The nanobody covered a surface of a Bacillota endodeoxyribonuclease where a strand and loop near the N-terminus met a group of helical residues, with another loop from near the C-terminus alongside. All structures and binding effects described here were predicted by computation, and none was measured.

The target sequence was: MKITIPGTLPTMNEIIDVCKKHWAKYYDMKTINTYVVKFAAKNLPHMKRINLTIHWYCKDKRQDKDNIMAGTKFILDGLKEAGVIENDGWKQIGDINNRFYVDKENPRIEVEVEEIA

The starting nanobody sequence was: QVQLVESGGGLVQAGGSLRLSCAASRYISGNYVMAWFRRAPGKEREFVAAIWWTVDLVYYADSVKGRFTISRDHAKNTVSLQMNSLRPEDTAVYYCAIIKNTAYFVEDENYDYWGQGTRVTVSA

Residues were numbered sequentially along each chain, not by an antibody scheme. Each round mutated the best design so far, termed the reference, and was compared with it.

In round 1, Y59->W in CDR2 was predicted to bind more tightly and became the reference. Tryptophan lay against target I32 and Y35 as tyrosine had, and its broader ring may have covered them better. Elsewhere, binder S29 gained a hydrogen bond to target E105 and binder A103 reached target L9, while binder Y104 lost its bond to the target's E14 backbone.

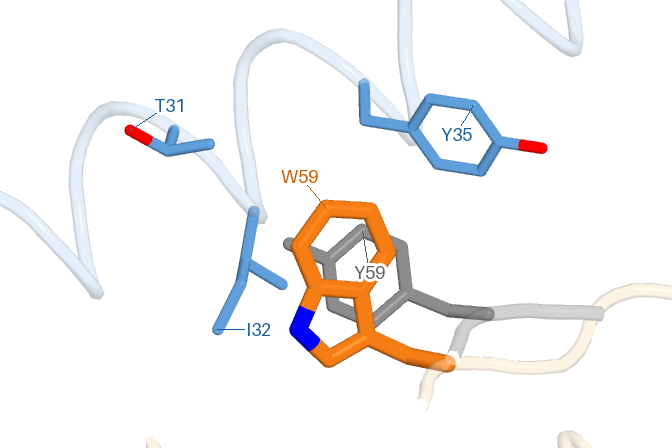
Y59->W is shown with the old side chain in gray, the new one in orange, and target T31, I32 and Y35 in blue. Each close-up shows one of several predicted models, with close polar atoms joined by dashes; the description keeps to bonds found in a majority of the models.

Round 2 introduced A103->G in CDR3, which was expected to enhance affinity and was kept. Glycine gave up alanine's packing against target L9 and P10, but retained backbone hydrogen bonds to target T8 and N33 and added one between its main chain and that of T8. Removing the methyl group probably let the backbones fit more closely. Binder Y104 also gained a hydrogen bond to target D17.

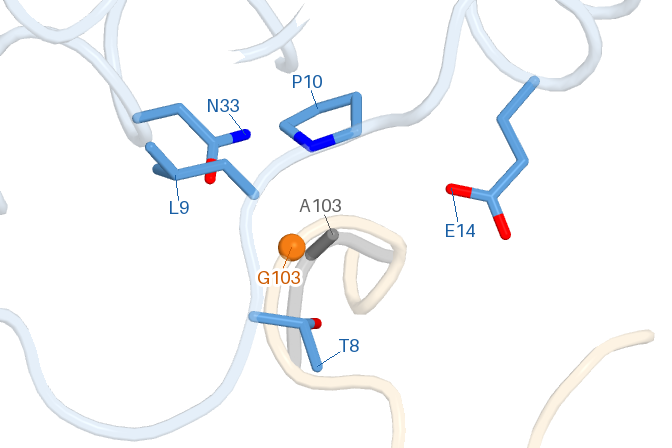
A103->G is shown with target T8, L9, P10 and N33.

G103->F, in round 3, was predicted to destabilize the complex greatly, so glycine stayed. The variant could not be placed reliably on the target. A phenyl ring plausibly had no room where glycine had bonded to target T8 and N33.

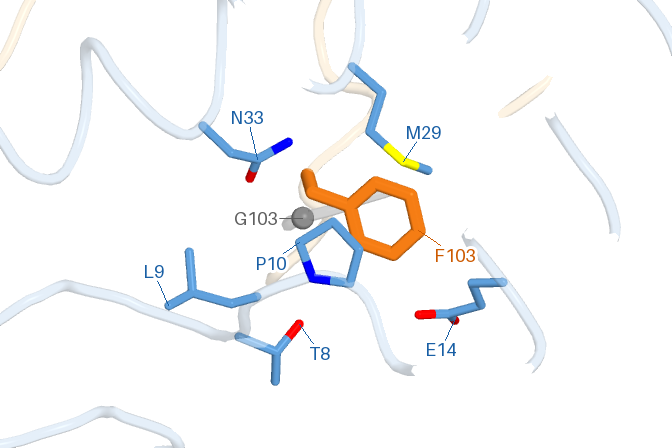
G103->F is shown with target T8, P10, M29 and N33.

With Y104->K in CDR3, the round 4 variant was predicted to bind far more weakly and was discarded. Tyrosine had rested against target E14, V18 and M29 and bonded to D17, whereas lysine gave no dependable binding geometry. Despite the acidic neighbors, a positive charge apparently could not replace that packing.

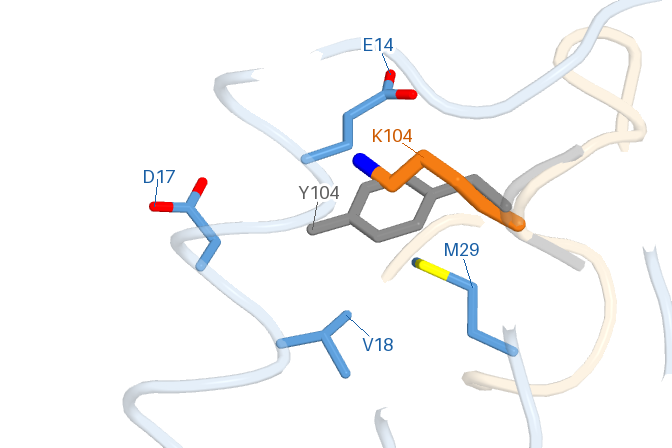
Y104->K is shown with target E14, D17, V18 and M29.

Round 5 tested W52->L in CDR2, which was expected to reduce affinity sharply and was not kept. Tryptophan had contacted target V36, and the variant's position on the target was uncertain. Leucine, although also hydrophobic, may have been too small to fill the indole's space.

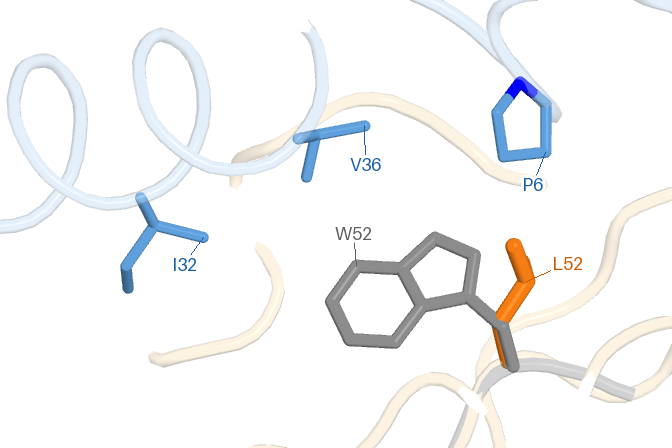
W52->L is shown with target P6, I32 and V36, with the variant overlaid on the reference pose.

In round 6, G103->N was predicted to destabilize the complex, leaving the reference unchanged. Asparagine hydrogen-bonded to the target backbone at P6 and T8, but glycine's bond to target N33 disappeared, as did those from binder S29, N31 and N101 to target E105, N106 and T8, respectively. Accommodating even a polar side chain here seemed to disturb the surrounding network.

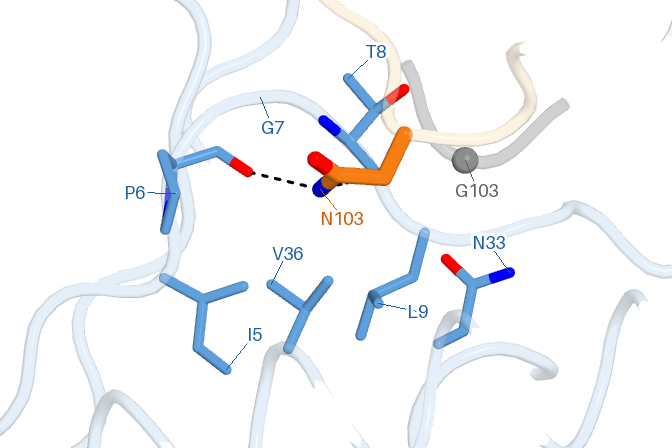
G103->N is shown with target P6, T8 and N33.

Round 7 brought F105->L in CDR3, and the variant, predicted to bind much more tightly, became the reference. Leucine sat against target I32 just as phenylalanine had, and binder W52 now reached I32 too. The smaller, branched side chain may have let this hydrophobic cluster settle better, although the contacts only partly explained so large a gain.

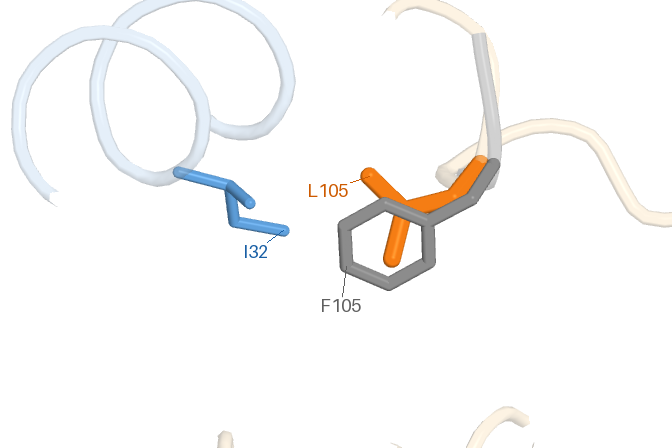
F105->L is shown beside target I32.

N110->Y, the CDR3 mutation of round 8, was expected to reduce affinity and was dropped. Asparagine had no persistent partner, and tyrosine merely grazed target D17 and K21. Meanwhile, binder W52 left target I32 and binder G103 lost its main-chain pairing with target T8, suggesting an indirect cost through the shape of the loop.

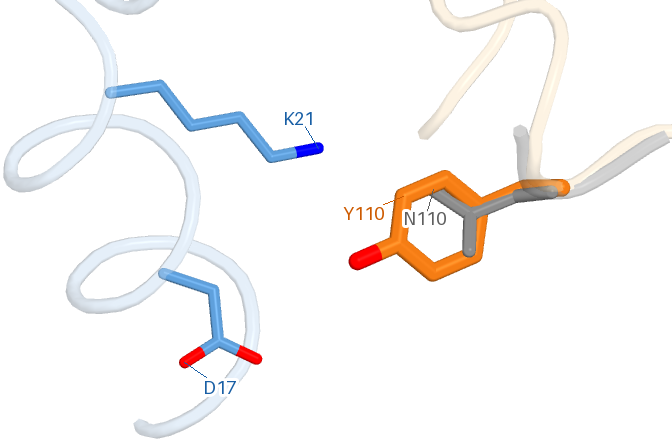
N110->Y is shown with target D17 and K21.

Round 9 combined N101->S and L105->T in CDR3, a pair predicted to destabilize the complex severely, and neither was retained. Serine touched target K59 in place of asparagine's hydrogen bonds to target T8 and E14, while the smaller, more polar threonine did not maintain leucine's contact with target I32. Binder T102 and G103 also lost bonds to the target's T8 backbone. The penalty could not be assigned to either mutation alone.

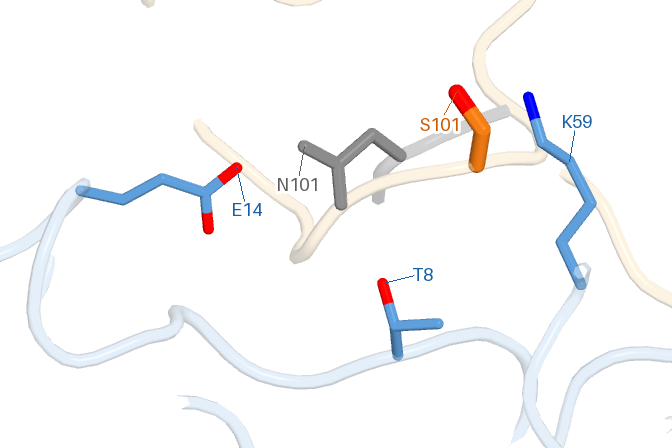
N101->S is shown with target T8, E14 and K59.

In round 10, the N101->V variant was predicted to bind far more weakly and was set aside. No trustworthy arrangement of the complex emerged. Valine lacks the amide that had bonded to target T8 and E14, a likely reason for the loss.

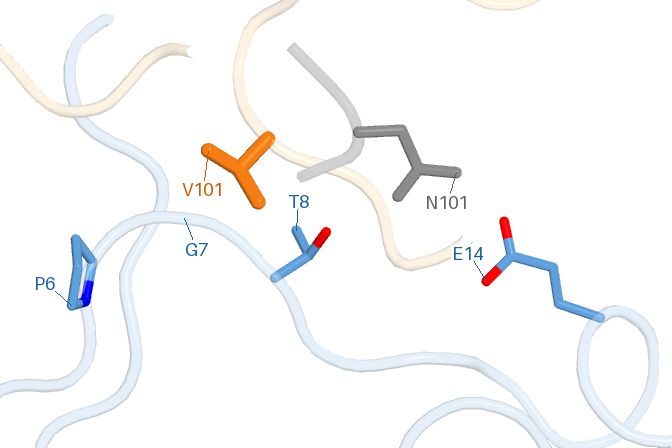
N101->V is shown with target P6, G7, T8 and E14.

At the next CDR3 position, T102->I in round 11 was expected to reduce affinity greatly, so threonine remained. The residue's backbone still bonded to target T8, but the bond from its hydroxyl to the T8 backbone was gone. Binder N101 also released target T8 and E14, and binder W52 parted from target I32. Since isoleucine is similarly branched, the missing hydroxyl or the added bulk was probably responsible.

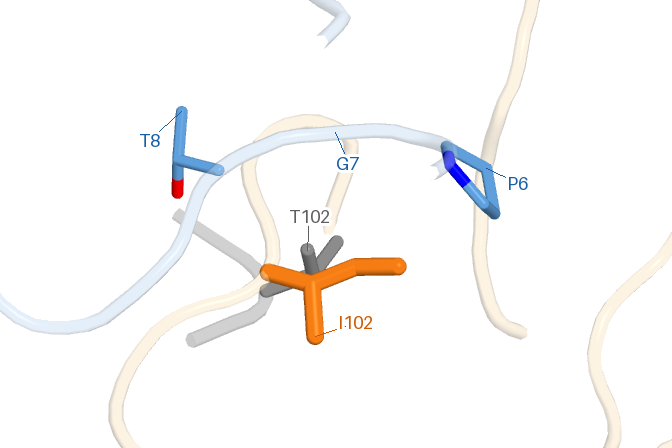
T102->I is shown with target P6, G7 and T8.

Round 12 paired the reversion W59->Y with Y104->L, which together were predicted to stabilize the complex and were carried forward. Binder Y59 kept target I32 and Y35 but not T31, and the adjacent binder V58 gained a backbone hydrogen bond to target Y35. Binder L104 packed against target P10 and E14, giving up tyrosine's contacts with target D17, V18 and M29, and the salt bridge from binder E107 to target K25 was lost. Leucine may have suited the nonpolar proline ring, but its contribution was not isolated.

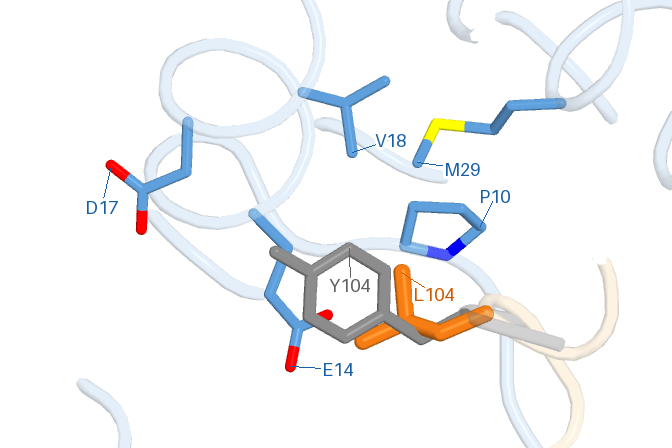
Y104->L is shown with target P10, E14, D17, V18 and M29.

In round 13, V58->I in CDR2 together with L104->Y was expected to reduce affinity sharply, and the reference stood. Binder Y104 recovered target V18 and M29 and bonded to the target's E14 backbone, and the salt bridge to target K25 returned. However, isoleucine only brushed target Y35, where valine's backbone had bonded, while binder N31 lost its bond to the target's P107 backbone and binder V55 left target P6. The result was consistent with a preference for leucine at binder position 104, but either mutation could have caused it.

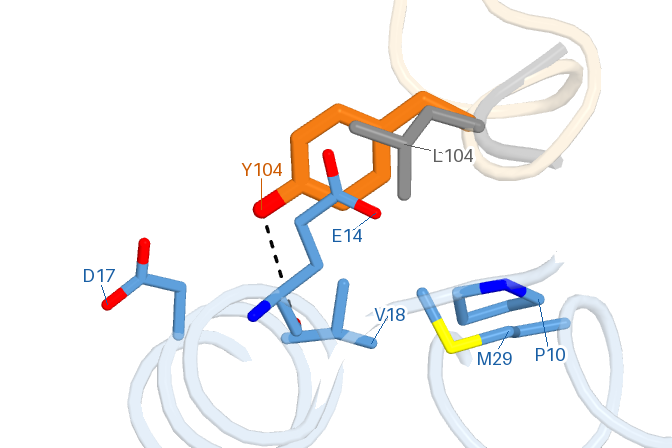
L104->Y is shown with target P10, E14, D17, V18 and M29.

Round 14 tried V55->G in CDR2, which was expected to leave affinity essentially unchanged, and valine was kept. Its packing against target P6 and F39 vanished, as did binder N31's contact with P6 and binder V58's bond to target Y35. Binder W53 and D56 took up target P6 and F39, respectively, which may have compensated.

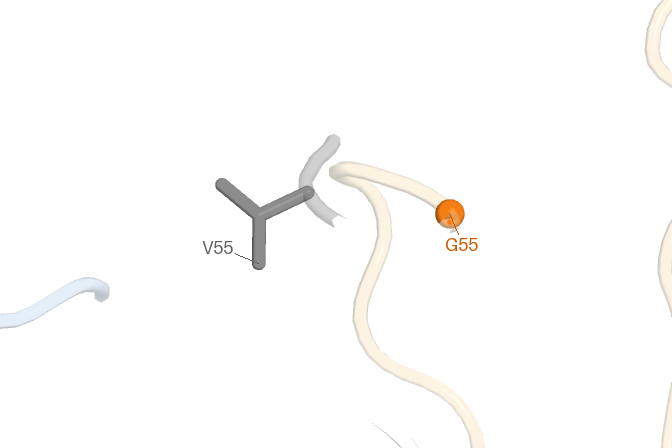
V55->G is shown with the reference binder overlaid on the new pose and no target residue near enough to draw.

With L105->Y, the round 15 variant was predicted to bind much more weakly and was rejected. Tyrosine still met target I32, but binder N31 lost its hydrogen bonds to target N106 and P107, and binder V55 came away from target P6. As with phenylalanine, an aromatic ring appeared too bulky here, perhaps shifting the whole nanobody.

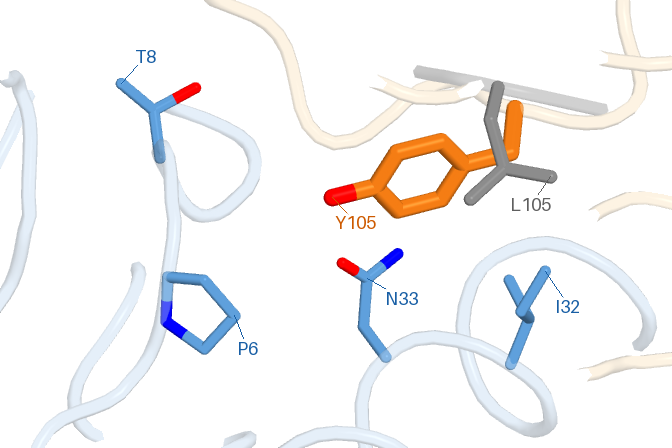
L105->Y is shown with target P6, T8, I32 and N33.

In round 16, N101->F was predicted to destabilize the complex greatly and was not adopted. The ring lay against target K59 and P107 instead of bonding to target T8 and E14. Binder T102 and N31 lost bonds to the target backbone at T8 and P107, respectively, and binder V55 left target P6. Nonpolar packing seemed a poor substitute for the amide's hydrogen bonds.

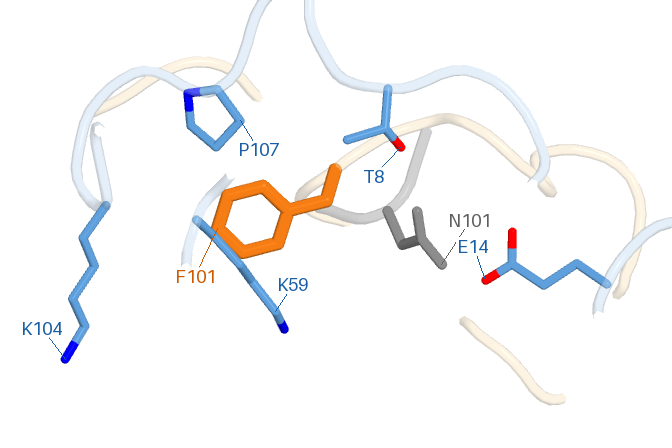
N101->F is shown with target T8, E14, K59 and P107.

The best design overall was the reference from round 12. It differed from the start by A103->G, Y104->L and F105->L, had a confidently modelled interface, and was predicted to bind much more tightly.

Its sequence was: QVQLVESGGGLVQAGGSLRLSCAASRYISGNYVMAWFRRAPGKEREFVAAIWWTVDLVYYADSVKGRFTISRDHAKNTVSLQMNSLRPEDTAVYYCAIIKNTGLLVEDENYDYWGQGTRVTVSA

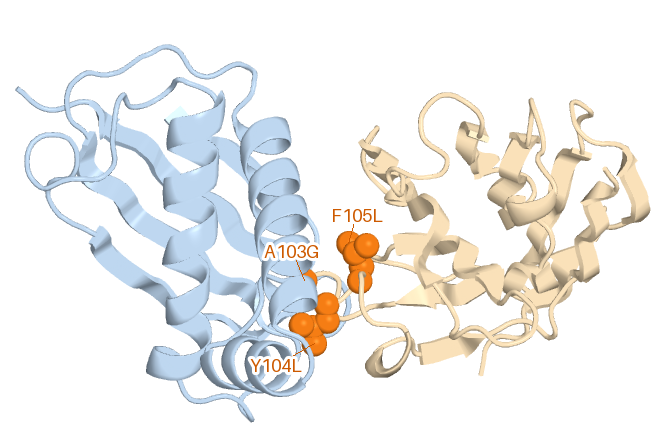
The whole final complex is shown with the target in pale blue, the binder in pale orange, and side chains that differ from the start as orange spheres.

For this target, the predictions favored a CDR3 closely hydrogen-bonded around target T8. On the binder, that meant an asparagine amide at 101 reaching target T8 and E14, a threonine hydroxyl at 102, and glycine at 103 to let the backbones meet. Beside this polar core, they favored leucine at 105 against target I32 and, less certainly, leucine at 104 against target P10 and E14.

CDR2 supplied a hydrophobic face, with the large ring of W52 on target P6 and V36, L57 on target Y35, V36 and F39, and tyrosine or tryptophan at 59 on target I32 and Y35. Binder V55 appeared dispensable, while binder N31 in CDR1 bonded to target N106 and P107 but was never varied. The predictions argued against binders with nonpolar replacements at 101 or 102, a side chain at 103, lysine at 104, aromatic rings at 105 or 110, or leucine in place of W52.